# Reshaping an antibody against the MNDA pyrin domain

The starting design was an antibody Fv set against a mostly helical face of the pyrin domain of myeloid cell nuclear differentiation antigen (MNDA) from Macaca fascicularis. Every structure and outcome here was predicted, and none was measured.

Target sequence: MANEYKKILLLKGLELMDEYHFIIIKSLLAYDLGLTTKMQEEYNRIKISDLMEKKFQGVACVDKLIELAKDMPPLKNLVNNLRKERSK

Starting design: VH: QLQLQESGPGLVKPSETLTLTCTVSGGSIRTRNYSWVWIRQPPGKGLEWIGHIDHRGNTYYNPSLKSRVTVSVDTSKNQFSLKLNSVAATDTALYYCARLVSNEDLFAFDIWGQGTLVTVSS VL: QSALTQPASVSGSPGQSITISCTGTSSNIGGFDLVSWYQQHPGKAPELMIYKTSKRPSGVSDRFSGSKSGNTASLTISGLQAEDEADYYCSSLDISDNWVFGGGTKLTVL

Predicted structure:
Amino acid sequence: MANEYKKILLLKGLELMDEYHFIIIKSLLAYDLGLTTKMQEEYNRIKISDLMEKKFQGVACVDKLIELAKDMPPLKNLVNNLRKERSK
Amino acid sequence: QLQLQESGPGLVKPSETLTLTCTVSGGSIRTRNYSWVWIRQPPGKGLEWIGHIDHRGNTYYNPSLKSRVTVSVDTSKNQFSLKLNSVAATDTALYYCARLVSNEDLFAFDIWGQGTLVTVSS
Amino acid sequence: QSALTQPASVSGSPGQSITISCTGTSSNIGGFDLVSWYQQHPGKAPELMIYKTSKRPSGVSDRFSGSKSGNTASLTISGLQAEDEADYYCSSLDISDNWVFGGGTKLTVL
């Protein structure tokens, strides 16, 4: 269950984001994940997914990405797909 | 080395459509992690982001202008354009094109054109 | 009204340090580390001075530094020089994918 939600977060979320939005999302997560500027520069989508799953646990890690991305128009389809995938 | 140059009319009548073009030289408009931006500055006032288009064609617009603005790219001419419909006197401004870089090394409007003054007047 | 608030003007004498503030909300400056600062001399296009809140692009003097605390970003110019006299704008991304600018600050070197 937890591993399943981390896979959704990574493969249907973070890996499908362009660099522009991935940088934006890391910046928004910095407080919650304890990310320094150096960590933001170094941490890839896999590492961020690991940290998000540990911090938010289970389906909440997917829901956190949805919450951050829901008001970004270019990510509308990604958000809709995450909502579908998390319900399975 | 990369340079941006705005072109278009200096005078536009109220209610008409303003069209501006920005020519990119010294680099490709299709470069990954570059976006192409329109920013304006009314005389004696501050900067206002109008919108931009990324290398995949996604458009981003200032909500206050969204109903009137279109940004587009012509890759064959290495140019991008601004259309602003139904202009009024308040659209009189110096119009800049700019490059937005979005990678881990740089995230900002790093290269700007010289600007072109557009006056909306009868 | 501007989403980011800057003082209309600041002044300093040559050799002094000055700080220009830029105040937003948790939806822009407070939520991101993506503040940029631009210098604009009269009749010229803006020039990038600071990005990602505290980083300098190549060619920008180390007299320019940026920081933030909470919802307020700051540009500090040390060893003030006559050529620093210009307008200064902050910018940030917001949570709705919009770029916002401050209203600008005129720096006068006396």
């Amino acid at each position: 269950m937890a591993n399943e939600y981390k896979k959704i977060l990574l493969l249907k979320g973070l890996e499908l984001m362009d660099e522009y939005h991935f940088i934006i999302i890391k910046s928004l997560l910095a407080y919650d994940l304890g990310l320094t500027t150096k960590m933001q520069e170094e941490y890839n989508r896999i590492k961020i997914s690991d940290l998000m799953e540990k911090k938010f646990q289970g389906v909440a890690c997917v829901d956190k990405l949805i919450e951050l991305a829901k008001d970004m128009p270019p990510l509308k389809n990604l958000v809709n797909n995450l909502r579908k995938e998390r319900s399975k | 080395q990369l340079q941006l140059q705005e072109s278009g009319p200096g005078l536009v009548k109220p209610s008409e459509t303003l069209t501006l073009t920005c020519t990119v030289s010294g680099g490709s408009i299709r470069t990954r992690n570059y976006s192409w931006v329109w920013i304006r500055q009314p005389p004696g006032k501050g900067l206002e982001w109008i919108g931009h288009i990324d290398h995949r064609g996604n458009t981003y617009y200032n909500p206050s202008l969204k109903s009137r603005v279109t940004v587009s790219v012509d890759t064959s001419k290495n140019q991008f354009s601004l259309k602003l419909n139904s202009v009024a006197a308040t659209d009189t401004a110096l119009y800049y094109c700019a490059r937005l870089v979005s990678n881990e090394d740089l995230f900002a409007f790093d290269i700007w054109g010289q600007g072109t003054l557009v006056t909306v007047s009868s | 009204q501007s989403a980011l608030t800057q003082p209309a003007s600041v002044s300093g004498s040559p050799g002094q340090s000055i700080t220009i503030s830029c105040t937003g909300t948790s939806s822009n400056i407070g939520g991101f580390d993506l503040v940029s600062w631009y210098q604009q001399h009269p009749g010229k296009a803006p020039e990038l001075m600071i990005y990602k809140t505290s980083k300098r692009p190549s060619g920008v003097s180390d007299r320019f530094s940026g920081s933030k605390s909470g919802n307020t970003a700051s540009l500090t110019i040390s060893g003030l020089q006559a050529e620093d006299e210009a307008d200064y704008y902050c910018s940030s991304l917001d949570i709705s994918d919009n770029w916002v600018f401050g209203g600008g600050t005129k720096l006068t070197v006396l």

Residues are numbered sequentially along each chain. Heavy Y60, L100, S102 and F107 surrounded target Y20, which hydrogen-bonded to light W99. Heavy F107 and light F32 and L93 met target I24. Salt bridges joined heavy E104 to target K26 and light K55 to target E41.

## Heavy N to R at position 33 and F to K at 107; light D to K at 33 and L to Y at 34

This variant, spanning CDR-H1, H3 and L1, ranked far worse than the start and could not be placed reliably. Heavy F107 had covered target Y20, I23 and I24. Lysine plausibly suited that greasy patch poorly, though any of the mutations could have contributed.

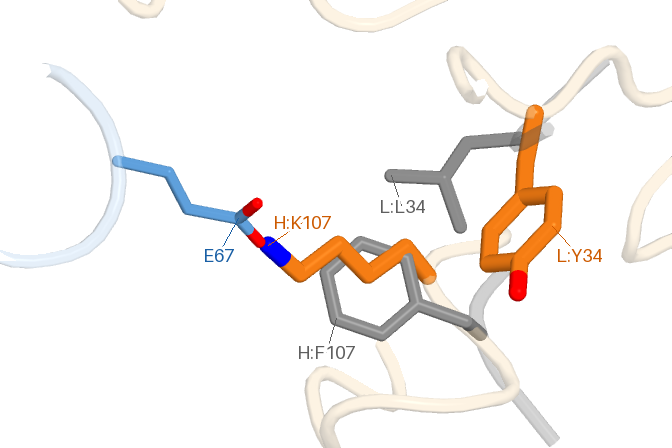
Heavy F to K at 107 and light L to Y at 34 near target E67, with the old binder overlaid on the new pose (old side chains gray, new orange, target blue). These views use one predicted model apiece and draw its polar contacts as dashes; some don't hold up in repeat predictions, and the text doesn't count them.

## Heavy H to L at position 52, L to V at 100 and S to N at 102; light D to W at 97

Together, these mutations were predicted to impair binding severely, and no dependable pose emerged. All three heavy residues had bordered target Y20, so disturbing its surroundings may have been costly.

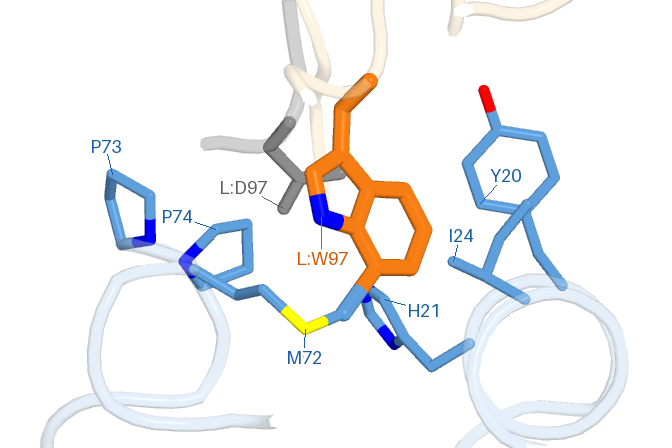
Light D to W at 97, with target Y20, H21 and M72.

## Heavy E to Q at position 104

Glutamine in CDR-H3 ranked level with the start. It replaced the salt bridge to target K26 with hydrogen bonds to K26 and E19. Relief from repulsion by E19 may have offset the lost attraction.

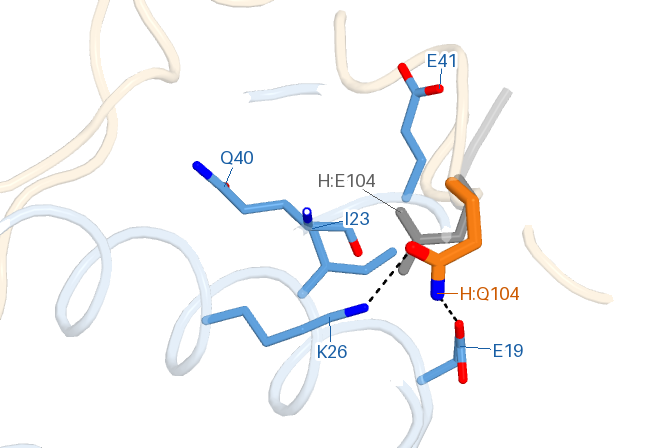
Heavy E to Q at 104, with target E19, K26 and E41.

## Heavy N to T at position 103; light F to L at 32

This pair far outperformed the start in silico and became the current lead. Heavy 103 stayed peripheral. In CDR-L1, leucine lay against target S27 and L28, whereas phenylalanine had met I24 and L28. Light L34 now reached target I24, while heavy F107 lost it. The smaller side chain may have fitted the helix better, but neither mutation was tested alone.

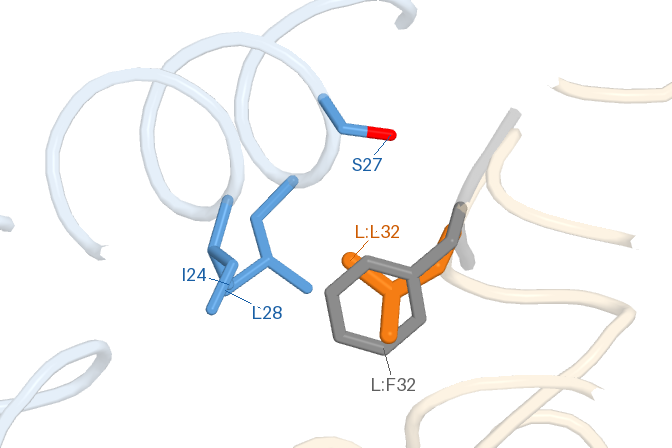
Light F to L at 32, with target I24, S27 and L28.

## Heavy E to Y at position 104

Tyrosine ranked far worse than the current lead. It contacted target I23, K26, Q40 and E41, but the K26 salt bridge became a hydrogen bond, and light K55 lost its bridge to E41. Light L32 and L34 also lost contacts, suggesting that the ring displaced its neighbours.

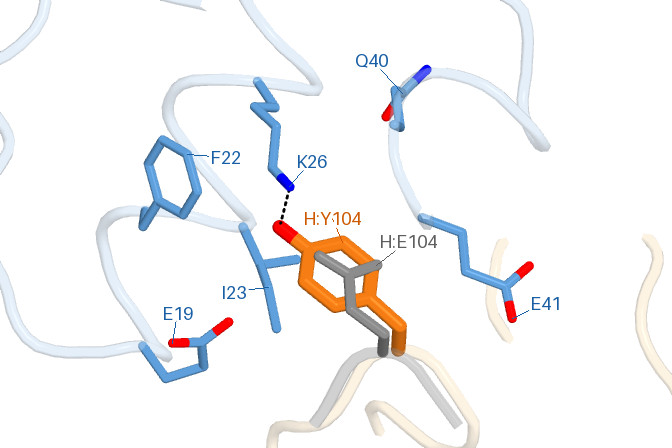
Heavy E to Y at 104, with target I23, K26, Q40 and E41.

## Heavy R to I at position 30; light D to V at 97

The ranking hardly moved, and the pair was not kept. In CDR-L3, valine gave up aspartate's hydrogen bond to target H21, kept M72 and added I24, perhaps an even trade. Heavy 30 had no stable contact in either form.

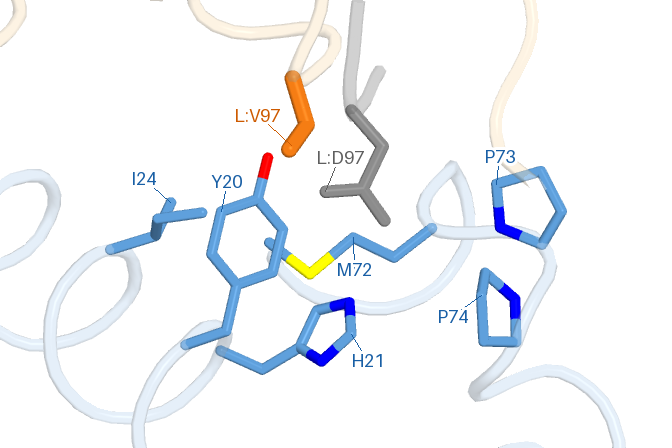
Light D to V at 97, with target H21, I24 and M72.

## Light L to I at position 93

Isoleucine in CDR-L3 was predicted to improve binding and joined the current lead. Like leucine, it rested on target I24, but heavy F107 now regained I24 and light L34 reached target I23. Branching closer to the backbone may have let this hydrophobic cluster settle more snugly.

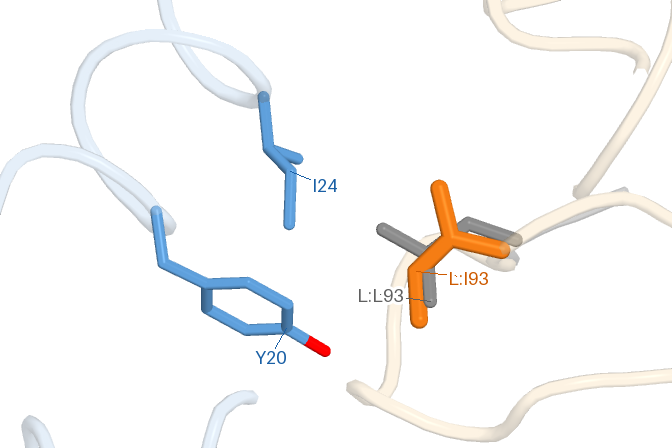
Light L to I at 93, with target Y20 and I24.

## Heavy E to P at position 104; light D to V at 97

This variant ranked alongside the current lead without replacing it. Proline lost the bridge to target K26 and lay against E19 and E41, while valine exchanged the H21 hydrogen bond for contact with target Y20. New packing may have balanced the polar losses.

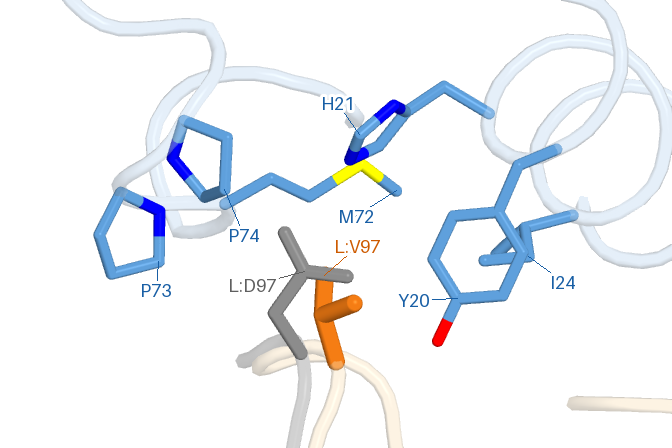
Light D to V at 97, with target Y20, H21 and M72.

## Heavy R to K at position 56; light I to T at 95

These mutations underperformed badly in silico, leaving the pose uncertain. Heavy R56 in CDR-H2 had only grazed target L16 and D18, as light I95 had L28, D71 and M72. Such faint contacts did not explain the drop.

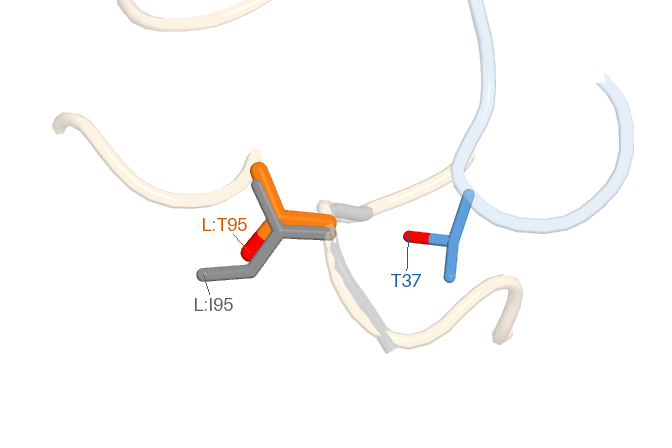
Light I to T at 95 near target T37, with the old binder overlaid on the new pose.

## Heavy R to K at position 56 and E to S at 104; light I to L at 93 and D to A at 97

The combination ranked worse. Serine lost the bridge to target K26, and alanine the hydrogen bond to target H21. Restoring light L93 also undid an earlier gain, which probably contributed.

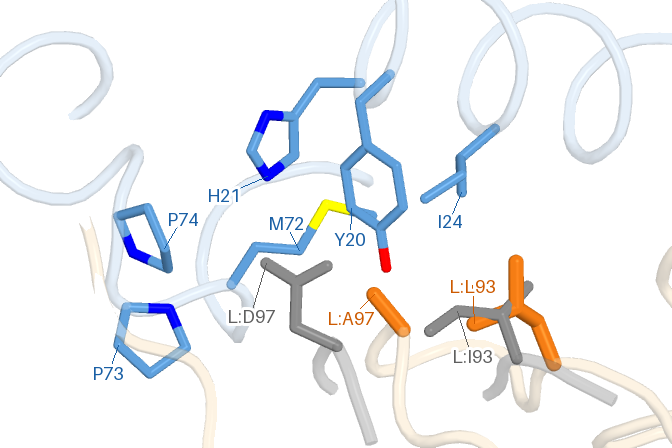
Light D to A at 97 and I to L at 93, with target Y20, H21 and I24.

## Light I to T at position 95 and D to A at 97

Predicted binding was essentially unchanged, so the current lead stayed. Threonine settled against target L28 and light S96 against target D71, possibly compensating for the H21 hydrogen bond that alanine could not make.

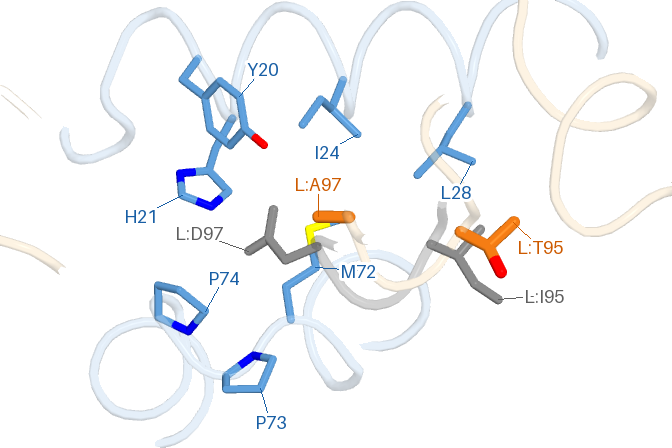
Light I to T at 95 and D to A at 97, with target H21, L28 and M72.

## Heavy R to I at position 30

Alone, this CDR-H1 mutation underperformed in silico. Neither side chain steadily touched the target, but heavy E104 lost its hold on target I23, K26 and E41, suggesting an indirect effect.

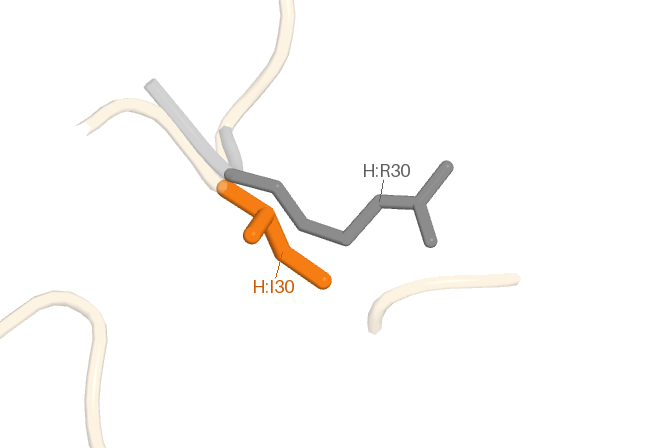
Heavy R to I at 30, with no target residue near enough to draw.

## Light W to M at position 99

Methionine in CDR-L3 was predicted to impair binding sharply, and the antibody had no reliable placement. Tryptophan had hydrogen-bonded to target Y20. Flexible methionine lacks both its donor group and its broad ring, and either loss may have mattered.

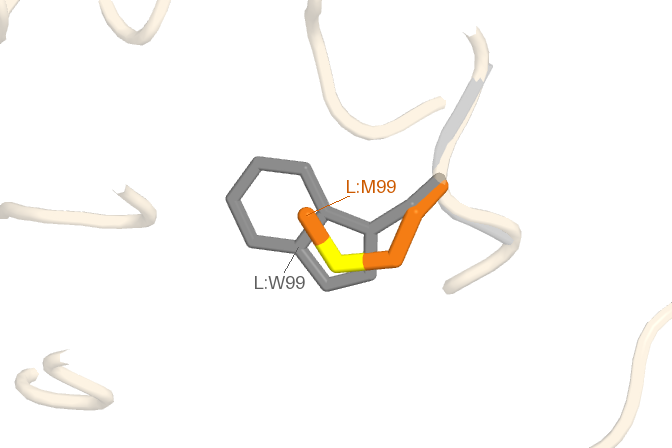
Light W to M at 99, with the old binder overlaid on the new pose and no target residue near enough to draw.

## Heavy F to Y at position 107; light L to S at 32, D to L at 33 and D to F at 97

This variant ranked far worse, with no trustworthy pose. It added hydroxyl groups where heavy F107 and light L32 had met hydrophobic target residues, including I23 and L28. That mismatch was a possible cause, though the mutations could not be separated.

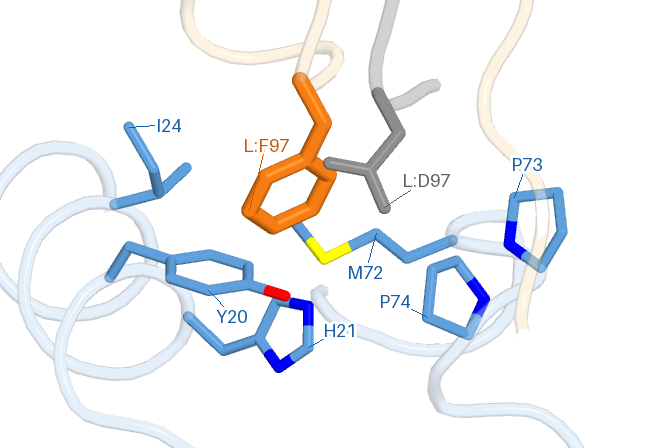
Light D to F at 97, with target Y20, H21 and M72.

## Light D to V at position 97

By itself, valine slightly underperformed in silico. It kept target M72 and added Y20, but lost the H21 hydrogen bond, while light L34 slipped off target I23. A new hydrogen bond from light S96 to the target D71 backbone apparently did not make up the difference.

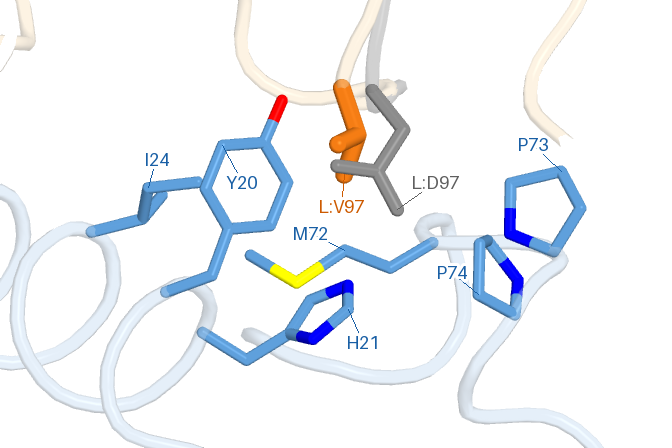
Light D to V at 97, with target Y20, H21 and M72.

## Light D to A at position 97

Alanine ranked slightly worse too. It kept target M72, but the H21 hydrogen bond and the contact between light L34 and target I23 again disappeared. Aspartate thus seemed helpful but dispensable.

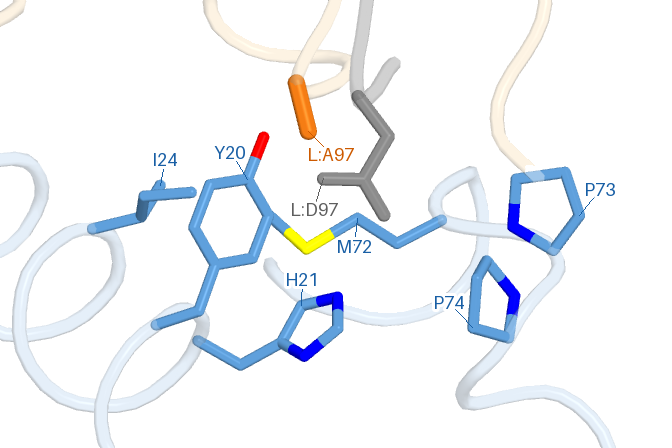
Light D to A at 97, with target H21 and M72.

## Heavy R to K at position 56 and E to P at 104; light I to T at 95 and D to V at 97

This combination ranked slightly better and became the current lead. Valine lay against target Y20, H21 and M72, and light I93 reached Y20. Proline met target E19 and E41, giving up the K26 bridge but removing a negative charge beside E19. Heavy K56 and light T95 made little contact. That pair had ranked far worse without the other two, so the small gain seemed to depend on the combination.

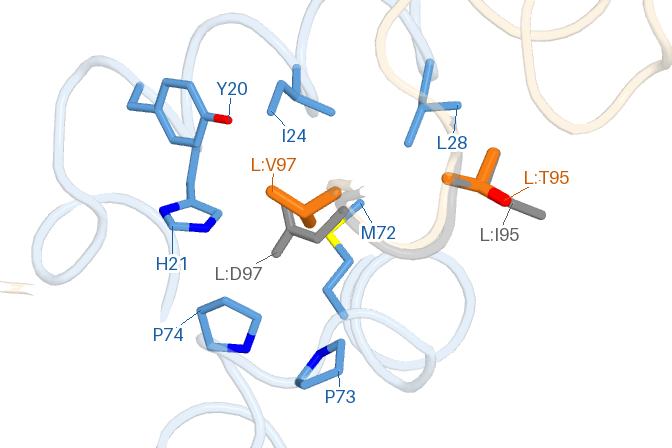
Light D to V at 97 and I to T at 95, with target Y20, H21, L28 and M72.

## What this target wants from a binder

That last variant was the best overall and ranked far better than the start. It carried heavy K56, T103 and P104 with light L32, I93, T95 and V97, in a confidently predicted interface.

Final design: VH: QLQLQESGPGLVKPSETLTLTCTVSGGSIRTRNYSWVWIRQPPGKGLEWIGHIDHKGNTYYNPSLKSRVTVSVDTSKNQFSLKLNSVAATDTALYYCARLVSTPDLFAFDIWGQGTLVTVSS VL: QSALTQPASVSGSPGQSITISCTGTSSNIGGLDLVSWYQQHPGKAPELMIYKTSKRPSGVSDRFSGSKSGNTASLTISGLQAEDEADYYCSSIDTSVNWVFGGGTKLTVL

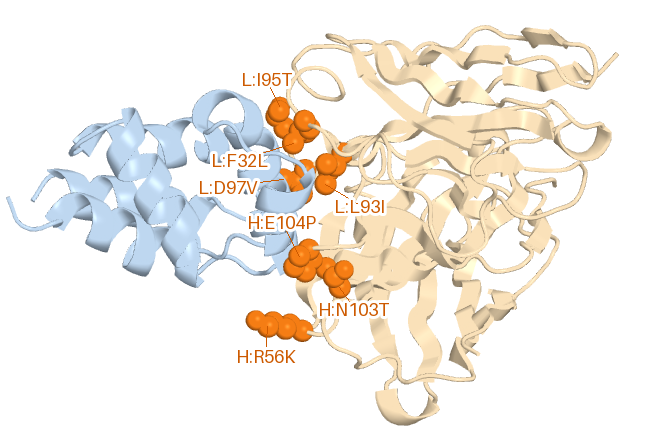
The final complex, with the target pale blue, the binder pale orange and side chains changed from the start as orange spheres.

The predictions favored enclosing target Y20 with heavy Y60, L100, S102 and F107, plus a hydrogen-bonding tryptophan at light 99. Along target I23, I24, S27 and L28, they favored medium-sized aliphatic side chains at light 32, 34 and 93. Light K55 supplied a positive partner for target E41.

Heavy 104 tolerated glutamate, glutamine or, in combination, proline. Light 97 accepted small nonpolar residues, though at a slight cost when changed alone. The predictions argued against tyrosine at heavy 104 and methionine at light 99 and, less directly, against more polar side chains at heavy 107 or light 32 and large aromatics at light 97.